# Antibody variants against MJ0764

The antibody Fv covered a surface of β-strands and adjoining loops on MJ0764, an uncharacterized protein from Methanocaldococcus jannaschii. This surface mixed lysines with aromatic and aliphatic side chains, and an acidic loop bordered it. All structures and binding changes described here are a computational model's predictions, not experimental observations.

Target sequence: MIEKVYEFKRDAKTKVVEKLVNTEHVQINHIVLPRGEQMPKHYSNSYVHLIIIKGEMTLTLEDQEPHNYKEGNIVYVPFNVKMLIQNINSDILEFFVVKAPHPKKLNAPEDPIKCE

Starting Fv: VH: EVQLVESGGGLVQPGGSLRLSCAASGFTFSDFEMNWVRQAPGKGLEWVGEILPPANIGTTHYAESVKGRFTISRDDSKNSLYLQMNSLKTEDTAVYYCARDDTTDDDDDTDEDGEAPWGQGTTVTVSS VL: DIVMTQTPLSLSVTPGQPASISCKSSQSRRAKVGFSLINWVLQKPGQSPQRLIYEGSKRDSGVPDRFSGSGSGTDFTLKISRVEAEDVGVYYCMQGWLPPTFGQGTKLEIK

Modelled complex:
Amino acid sequence: MIEKVYEFKRDAKTKVVEKLVNTEHVQINHIVLPRGEQMPKHYSNSYVHLIIIKGEMTLTLEDQEPHNYKEGNIVYVPFNVKMLIQNINSDILEFFVVKAPHPKKLNAPEDPIKCE
Amino acid sequence: EVQLVESGGGLVQPGGSLRLSCAASGFTFSDFEMNWVRQAPGKGLEWVGEILPPANIGTTHYAESVKGRFTISRDDSKNSLYLQMNSLKTEDTAVYYCARDDTTDDDDDTDEDGEAPWGQGTTVTVSS
Amino acid sequence: DIVMTQTPLSLSVTPGQPASISCKSSQSRRAKVGFSLINWVLQKPGQSPQRLIYEGSKRDSGVPDRFSGSGSGTDFTLKISRVEAEDVGVYYCMQGWLPPTFGQGTKLEIK
């Protein structure tokens, strides 16, 4: 087959972390967080796009105040940013994490802040 | 079994230098950010600094009290973490611990996320 | 930097009785989400620190369920439902953001 198909869990009511796509070009993960759940705090290891398809994400980046983003938004997080993703305000938060390039293929940050 | 072992502590005069090492085993060292934490005699814990994995280009952050004097480095081929301490002050007298952060990337939710190993510590005394 | 203030600084408990340690943060800009950044660390006599609780309420592997973390806003609590002799030591709260900071510690003793 020329195309490759990846299925993800739908209508989950419990925490889900699925590593769907894992190629050198892109990593795509599917995440479901019930109310009160969160991902571990970490520094982004690539250029990250968070695609919110259900609920409301509370996102804390570096020393910024937390911000809330509802379904229907794509949120960009640059490389090497400390981040925390929480579900405080919704029954179910469901989103995709797109990392491009794959974290292990990234050589250096492309943003104006250089680690020289 | 996950282990962290610090070494290199000793007695040094103010203004001197000392290099601490932390040998790691039992986990994939290059996947984790690492921390140095210190404890002055009879005092509480104080974060010294961190170093991110190679995926984050080994970026470091320091407590203001040590910034410009201390340098954290890592050698992932040797599973080793280092703390180079320069321009030492009597206030730097402490037991120094290395500690693994349980923070990996956002696609890792394993039992390793529920572990935060600390070393046994190495003592640095800065005295005239 | 966020200042973490613990109370009490010392606590004597009869074995089998409950214990409670409070921790208050100075960080107002993160008050609504500060709980999930709170860790609790125990340093037993003569030993290195060991983490008990992370992300406010999650127990590390091997930590007994008599330890529980709770809190909201800037006020956080570690509870031990039944103190045992092995629980003696100094307990630190810690906030794990930028930069990480520790409370002063609470010494737990058995009477």
């Amino acid at each position: 087959m020329i195309e490759k198909v990846y299925e993800f869990k739908r209508d989950a009511k419990t925490k889900v972390v699925e590593k769907l796509v894992n190629t050198e070009h892109v990593q795509i993960n599917h995440i479901v967080l019930p109310r009160g759940e969160q991902m571990p705090k970490h520094y982004s290891n690539s250029y990250v796009h968070l695609i919110i398809i259900k609920g409301e994400m509370t996102l804390t980046l570096e020393d910024q105040e937390p911000h809330n983003y509802k379904e229907g938004n794509i949120v960009y997080v640059p490389f090497n940013v400390k981040m925390l993703i929480q579900n405080i305000n919704s029954d179910i938060l469901e989103f995709f994490v797109v990392k491009a390039p794959h974290p292990k293929k990234l050589n250096a940050p492309e943003d104006p802040i250089k680690c020289e | 079994e996950v282990q962290l072992v610090e070494s290199g502590g000793g007695l040094v005069q103010p203004g001197g230098s000392l290099r601490l090492s932390c040998a790691a085993s039992g986990f994939t060292f290059s996947d984790f950010e690492m921390n140095w934490v210190r404890q002055a005699p009879g005092k509480g814990l104080e974060w010294v600094g961190e170093i991110l994995p190679p995926a984050n280009i080994g970026t470091t952050h320091y407590a203001e009290s040590v910034k410009g004097r201390f340098t954290i480095s890592r050698d992932d081929s040797k599973n080793s973490l280092y703390l180079q301490m320069n321009s030492l002050k009597t206030e730097d007298t402490a037991v120094y611990y290395c500690a693994r952060d349980d923070t990996t990337d956002d696609d890792d939710d394993t039992d390793e996320d529920g572990e935060a190993p600390w070393g046994q510590g190495t003592t640095v005394t800065v005295s005239s | 930097d966020i200042v973490m203030t613990q109370t009490p600084l010392s606590l004597s408990v009869t074995p089998g009785q409950p214990a409670s340690i409070s921790c208050k943060s100075s960080q107002s800009r993160r008050a609504k989400v500060g709980f999930s950044l709170i860790n609790w660390v125990l340093q037993k006599p003569g030993q290195s620190p060991q983490r008990l609780i992370y992300e406010g309420s999650k127990r590390d592997s091997g930590v007994p369920d008599r330890f529980s973390g709770s809190g909201s806003g800037t006020d956080f609590t570690l509870k031990i439902s039944r103190v045992e002799a092995e629980d003696v030591g100094v307990y630190y709260c810690m906030q794990g953001w930028l930069p990480p900071t520790f409370g002063q510690g609470t010494k737990l003793e058995i009477k």

Binder residues carry H: or L: for the heavy or light chain, target residues have no prefix, and numbering is sequential along each chain. At the start, CDR-H2 lay over Y43, F79 and N80, while CDR-H3 reached K41, H42 and K99. CDR-L1 followed the acidic loop from E62 to P66, and CDR-L3 rested against T60, E62 and the strand from K82 to L84. Each round applied one or more swaps to the incumbent, the best design so far, and was judged against it.

## The heavy chain around Y43

Round 1 combined H:E33F with H:N56R and underperformed in silico. In CDR-H1, the phenylalanine made fuller contact with Y43 than the glutamate had. In CDR-H2, the arginine kept a hydrogen bond to the S44 backbone and reached Y43 and N45, but gave up the asparagine's bond to N80. The salt bridge from H:D101 to K41 also disappeared, so lost polar contacts may have outweighed the added packing.

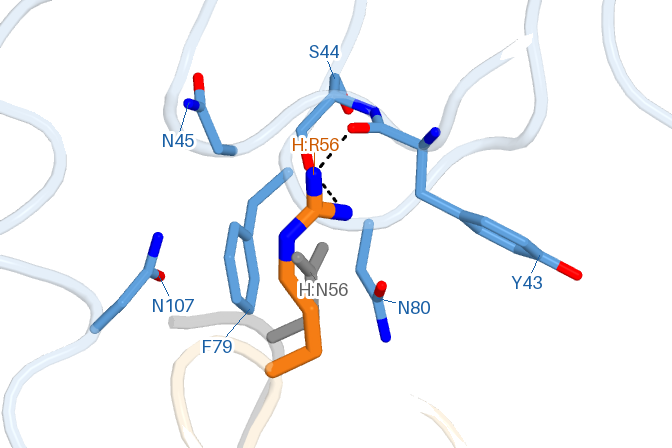
H:N56R near Y43, S44, N45 and N80, with the old side chain gray, the new one orange and target residues blue. Only one of the repeated predictions is pictured each time, with dashes for its possible hydrogen bonds; a bond that most other predictions lack is treated as absent in the text.

With H:L52N and H:D109T, round 2 came out behind in the prediction. The asparagine retained the leucine's contact with Y43 and bonded to N80, while the threonine in CDR-H3 only grazed P40. The binder shifted, and H:N56 lost its hydrogen bonds to S44 and N80, which the new bond may not have repaid.

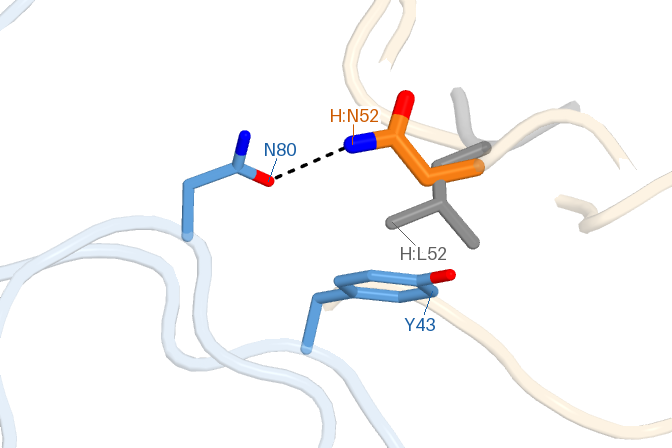
H:L52N beside Y43 and N80, with the old binder overlaid on the new pose.

## The light chain over K82 and L84

Round 3 introduced L:L37M and L:W97L, and the modelled interface deteriorated sharply. L:L37 had rested against K41 and L84, while L:W97 had spanned K41, T60, E62 and K82 to L84. The variant could not be placed reliably on the target. Leucine probably could not replace the broad indole surface, although the two swaps were not separated.

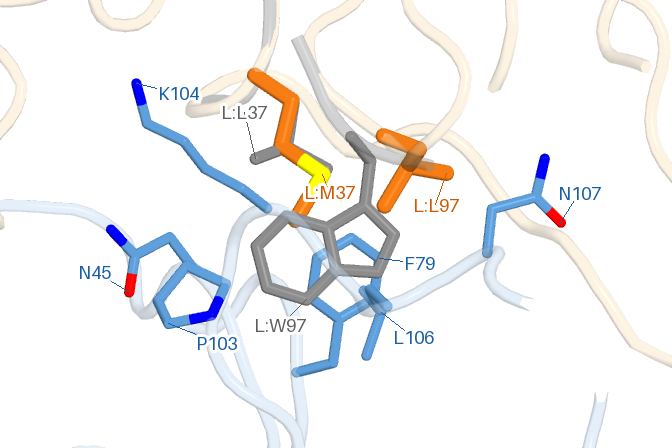
L:W97L and L:L37M, with N45, F79, K104 and L106 drawn and the old binder overlaid on the new pose.

In round 4, L:L98I alone slightly outperformed the incumbent in silico. Isoleucine lay against E62 and K82 just as leucine had. Nearby, the L:G96 backbone gained a hydrogen bond to K82, suggesting that the differently branched side chain subtly adjusted CDR-L3. The swap was carried forward.

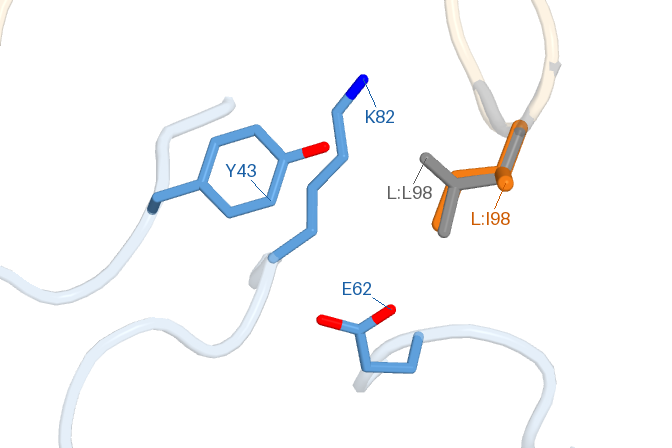
L:L98I with Y43, E62 and K82.

## CDR-L1 and the heavy-chain loops

Round 5 paired H:D109S with L:R30Y and finished about level in the prediction. The serine brushed V17, K19, M39 and P40, where the aspartate had no lasting partner. The tyrosine exchanged the arginine's contact with D63 for contact with T60 and a hydrogen bond to the E62 backbone, but L:L37 left L84. Neither swap was retained.

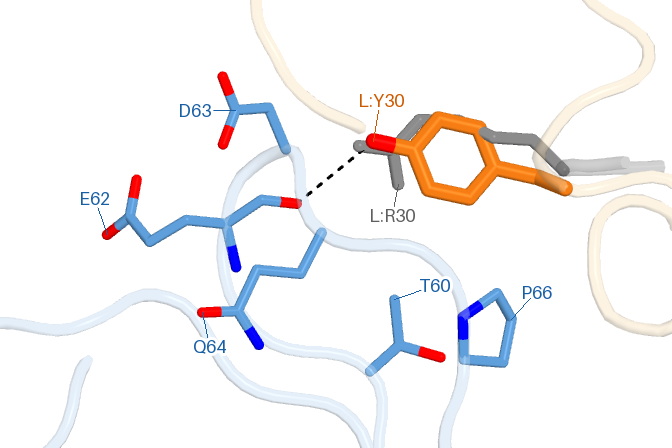
L:R30Y beside T60, E62 and D63.

The round 6 set of H:N56Q, H:D106W and H:D113W was computed to be unfavorable. H:W106 traded a salt bridge with K19 for a largely hydrophobic patch formed by I31, M39, H42, I85, V97 and K99, and H:W113 settled against P40. The longer glutamine still touched N80 but no longer hydrogen-bonded to it. As in round 1, losing that bond may have mattered despite the extra packing.

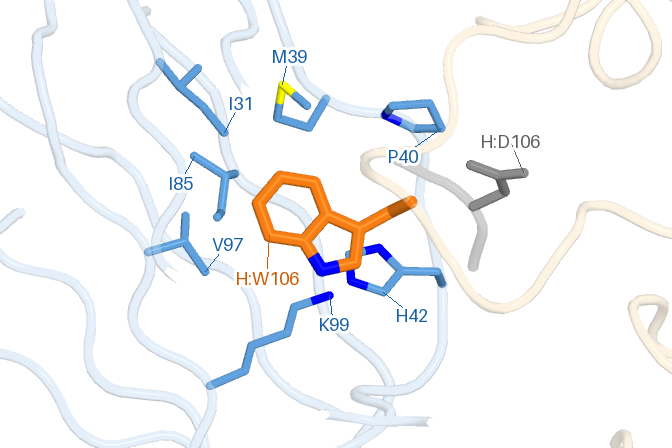
H:D106W among I31, M39, H42, I85 and V97, with the old binder overlaid on the new pose.

L:R30N, in round 7, probably left the Fv less likely to bind, by the model. The shorter, neutral side chain touched P66 instead of D63. Elsewhere, H:D107 lost its salt bridge with K99 and L:L37 parted from L84, but these scattered changes offered no clear cause.

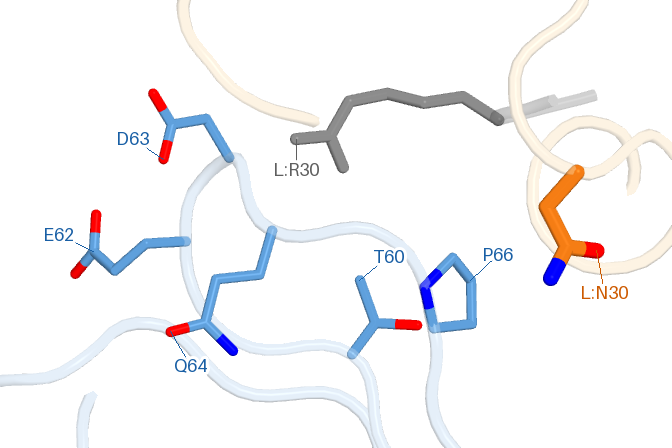
L:R30N near D63, Q64 and P66.

Round 8 brought in H:I57R and H:D107W, which together came out slightly ahead in the prediction. The arginine kept the isoleucine's contact with F79 but not with N107. The tryptophan stayed against N29, without the aspartate's hydrogen bond there or its salt bridge with K99. Neither local change explained the gain, though a new salt bridge between L:K32 and E65 may have helped. Both swaps entered the incumbent.

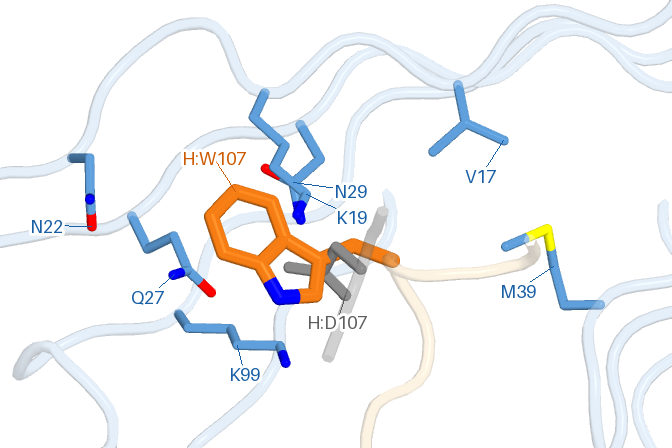
H:D107W near K19, N29 and K99.

## CDR-H3 along K41, H42 and K99

The modelled interface deteriorated in round 9 with H:D105Y. The aspartate had only skimmed N45 and K99, whereas the tyrosine leaned on H42 and N45 and bonded to H42 through its backbone. H:T103 lost both its contact with H42 and its hydrogen bond to the K41 backbone, so the ring may have displaced a useful neighbor.

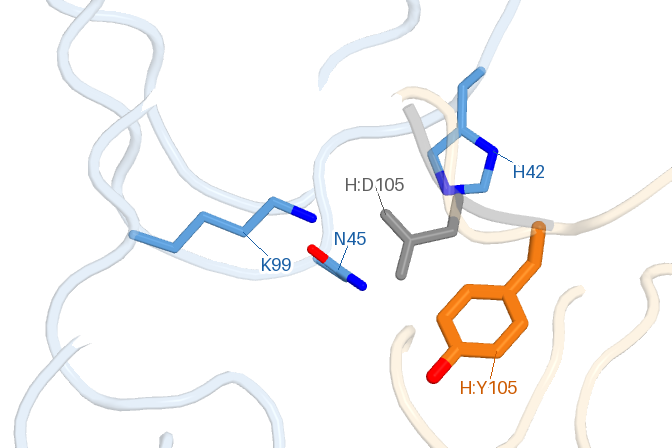
H:D105Y with H42, N45 and K99.

In round 10, H:D108E with H:D111G was computed to be roughly neutral. The longer glutamate formed a salt bridge with K99 in place of K19 and also reached V17 and N29. The glycine made only marginal contact with K15. Exchanging one lysine partner for another plausibly changed little, and the incumbent stood.

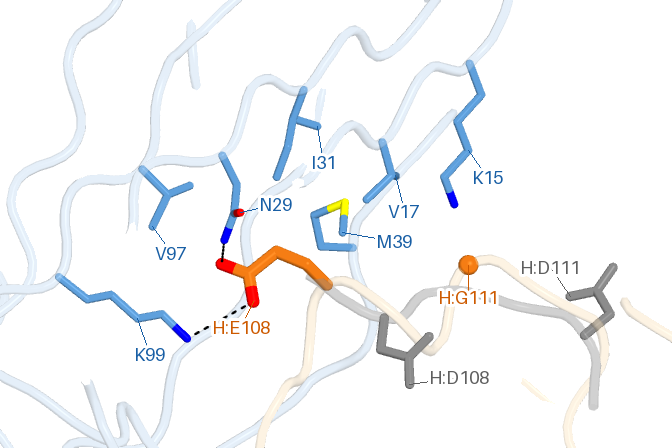
H:D108E and H:D111G near K15, V17, N29 and K99.

Round 11 combined H:R57G, H:T103E and L:F35K, and the variant underperformed by a wide margin in silico. Glycine surrendered most of the contact with F79. The glutamate paired with the charge of K41 but lost the threonine's backbone hydrogen bond and its contact with H42, while the new lysine scarcely reached Q38. H:N56 also lost its bond to N80. Both heavy-chain loops may have been loosened, though no single swap could be blamed.

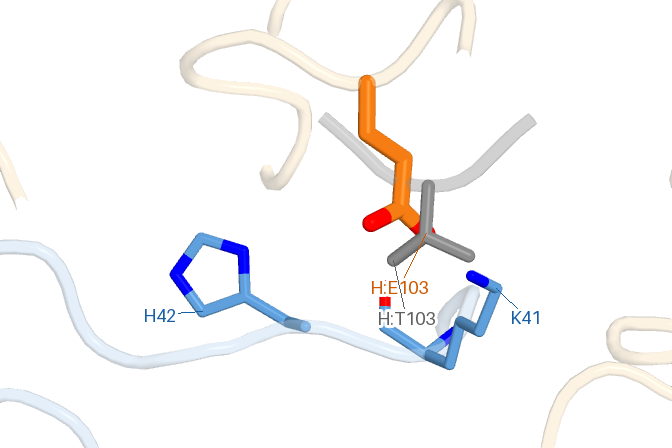
H:T103E beside K41 and H42.

H:W107Y made no appreciable difference to the prediction in round 12. The tyrosine lay against I31, M39, H42, V97 and K99, whereas the tryptophan had touched N29. H:T103 again lost its K41 hydrogen bond and its H42 contact, perhaps cancelling any benefit. Tryptophan remained in the incumbent.

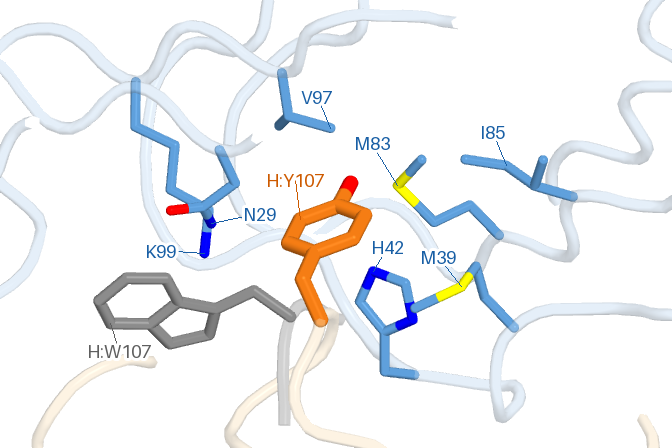
H:W107Y among N29, M39, H42, V97 and K99.

## CDR-L3 and CDR-H3

Round 13 tested L:W97R, which made the Fv far less likely to bind, by the model. The tryptophan had covered K41, T60 and K82 to L84 and had hydrogen-bonded to the E62 backbone. With arginine, no dependable binding orientation emerged. A flexible cation presumably suited neither the nonpolar surface nor the flanking lysines, and this single swap isolated the position's importance.

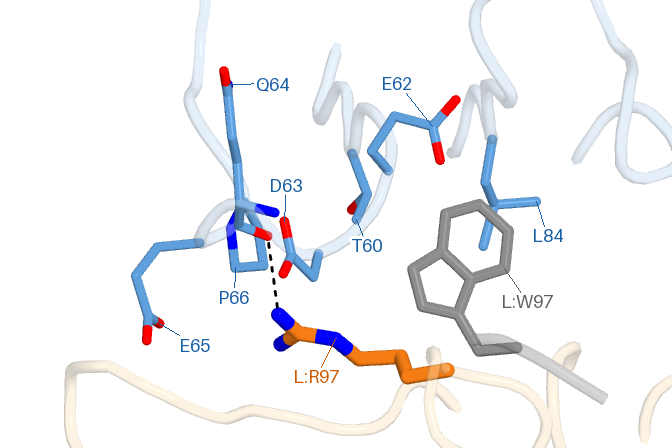
L:W97R with T60, E62 and L84.

In round 14, H:D106L performed on a par with the incumbent in silico and was not kept. Leucine gave up the salt bridge with K99 for a glancing contact with P40, and the binder shifted. That bridge appeared replaceable, possibly because H:D105 formed another with K15.

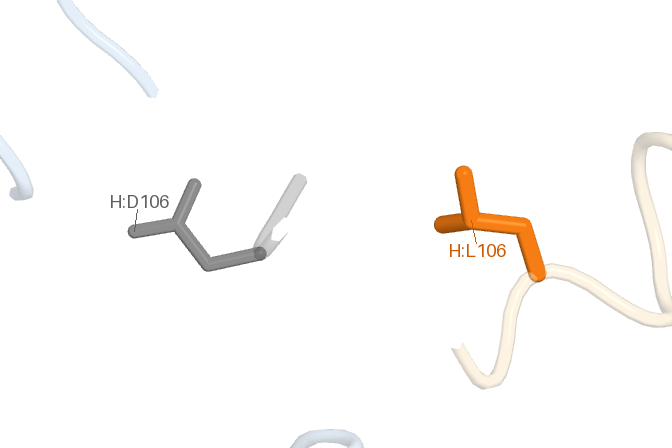
H:D106L, with the old binder overlaid on the new pose and no target residue near enough to draw.

Round 15 joined H:D106T, L:A31K and L:W97T and fell far behind in the prediction. H:D106 had paired with K99 and L:A31 had lacked a stable contact, but the new complex was too uncertain to interpret. Given rounds 3 and 13, replacing the large indole with a small threonine was the likeliest cause.

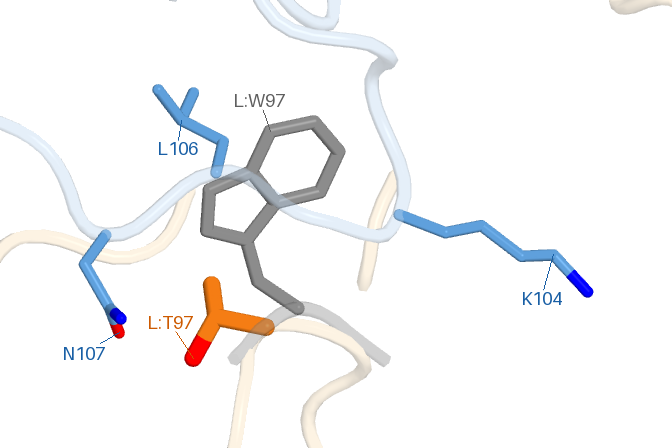
L:W97T, with K104, L106 and N107 drawn and the old binder overlaid on the new pose.

## The acidic loop and the target's lysines

Together, H:R57V, H:T103A and L:R30Y were computed to be unfavorable in round 16. Valine preserved contact with F79, and the tyrosine reached T60 and bonded to the backbone of E62 and D63. Alanine, which lacks a hydroxyl, lost the threonine's bond to K41 and its contact with H42, and the binder moved. That loss was a plausible cause, though it was not tested alone.

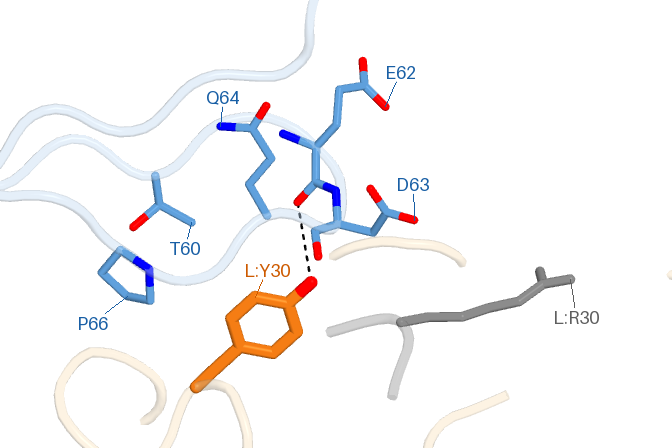
L:R30Y near T60, E62 and D63, with the old binder overlaid on the new pose.

Round 17 paired H:D108E with L:L37F and left the modelled interface about as good as before. As in round 10, the glutamate switched from K19 to K99 and bonded to N29. Phenylalanine took over the leucine's contact with L84 without adding a partner. The incumbent was unchanged.

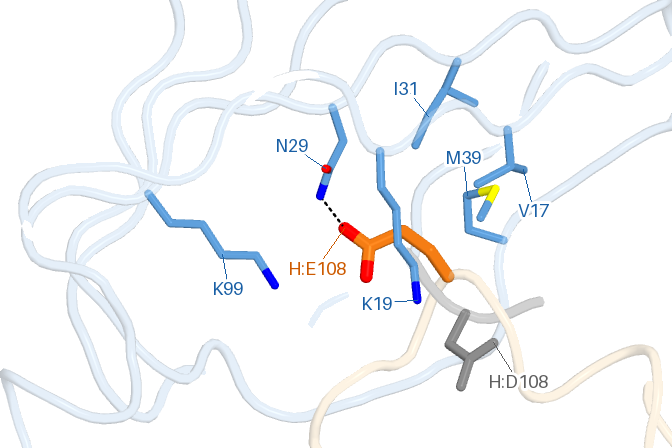
H:D108E with K19, N29 and K99.

In round 18, L:R30Y, L:L37F and L:G96D outperformed the incumbent in silico, and all were kept. Where the arginine had only brushed D63, the tyrosine met T60 and bonded to the E62 backbone. The phenylalanine touched K41 as well as L84. The aspartate preserved the glycine's backbone bond to K82 and added a salt bridge with K41. Because the other two swaps had appeared earlier in sets that brought no gain, this charge pair was an attractive explanation, but it may have depended on them.

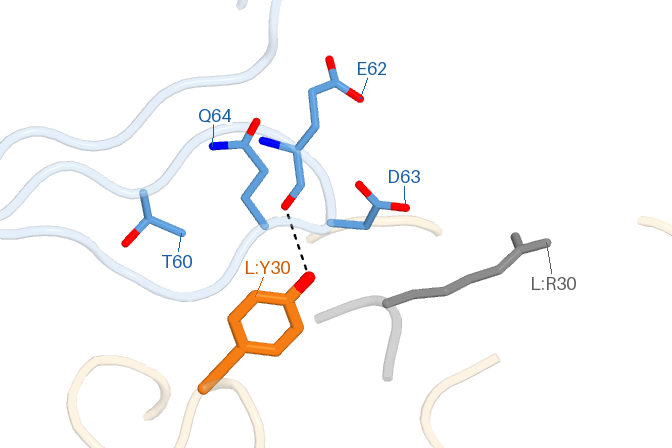
L:R30Y beside T60, E62, D63 and Q64, with the old binder overlaid on the new pose.

## The whole interface

The round 18 design was the best overall and came out far ahead of the start in the prediction, with a confidently modelled interface. It carried H:I57R, H:D107W, L:R30Y, L:L37F, L:G96D and L:L98I.

Final Fv: VH: EVQLVESGGGLVQPGGSLRLSCAASGFTFSDFEMNWVRQAPGKGLEWVGEILPPANRGTTHYAESVKGRFTISRDDSKNSLYLQMNSLKTEDTAVYYCARDDTTDDWDDTDEDGEAPWGQGTTVTVSS VL: DIVMTQTPLSLSVTPGQPASISCKSSQSRYAKVGFSFINWVLQKPGQSPQRLIYEGSKRDSGVPDRFSGSGSGTDFTLKISRVEAEDVGVYYCMQDWIPPTFGQGTKLEIK

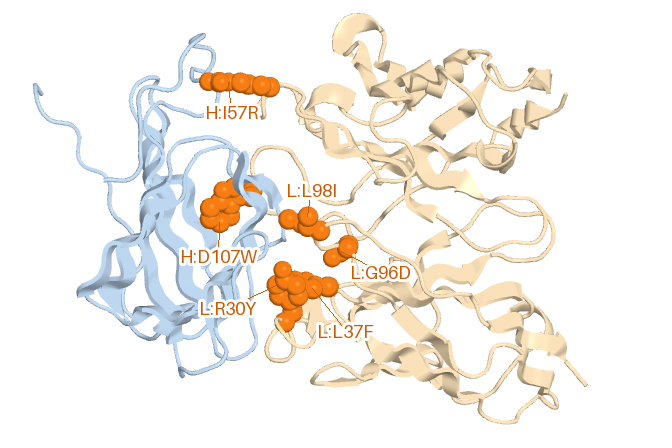
The final complex, with the target pale blue, the binder pale orange and side chains that differ from the start as orange spheres.

Above all, the predictions favored keeping L:W97 over T60 and the K82 to L84 strand, since every variant that replaced it fell far behind. Beside it, L:I98 was slightly preferred to leucine. The best design met K41 with an acid, L:D96, and an aromatic ring, L:F37, and placed L:Y30 against T60, although these were supported only as a group.

On the heavy chain, the predictions favored compact polar residues at H:N56 and H:T103, bonding to N80 and the K41 backbone respectively. The best design also kept H:L52 against Y43 and H:R57 against F79. Its H:W107 occupied the hydrophobic patch around I31, M39 and V97, where tyrosine had done about equally well. H:D106 tolerated leucine, and H:D108 tolerated glutamate.

The changes to avoid, by the model, were any of the tested replacements of L:W97, a bulky ring in place of H:D105, and combinations that lengthened H:N56 or replaced H:T103. Added contacts generally brought no predicted gain when the existing hydrogen bonds to N80 or the K41 backbone were lost.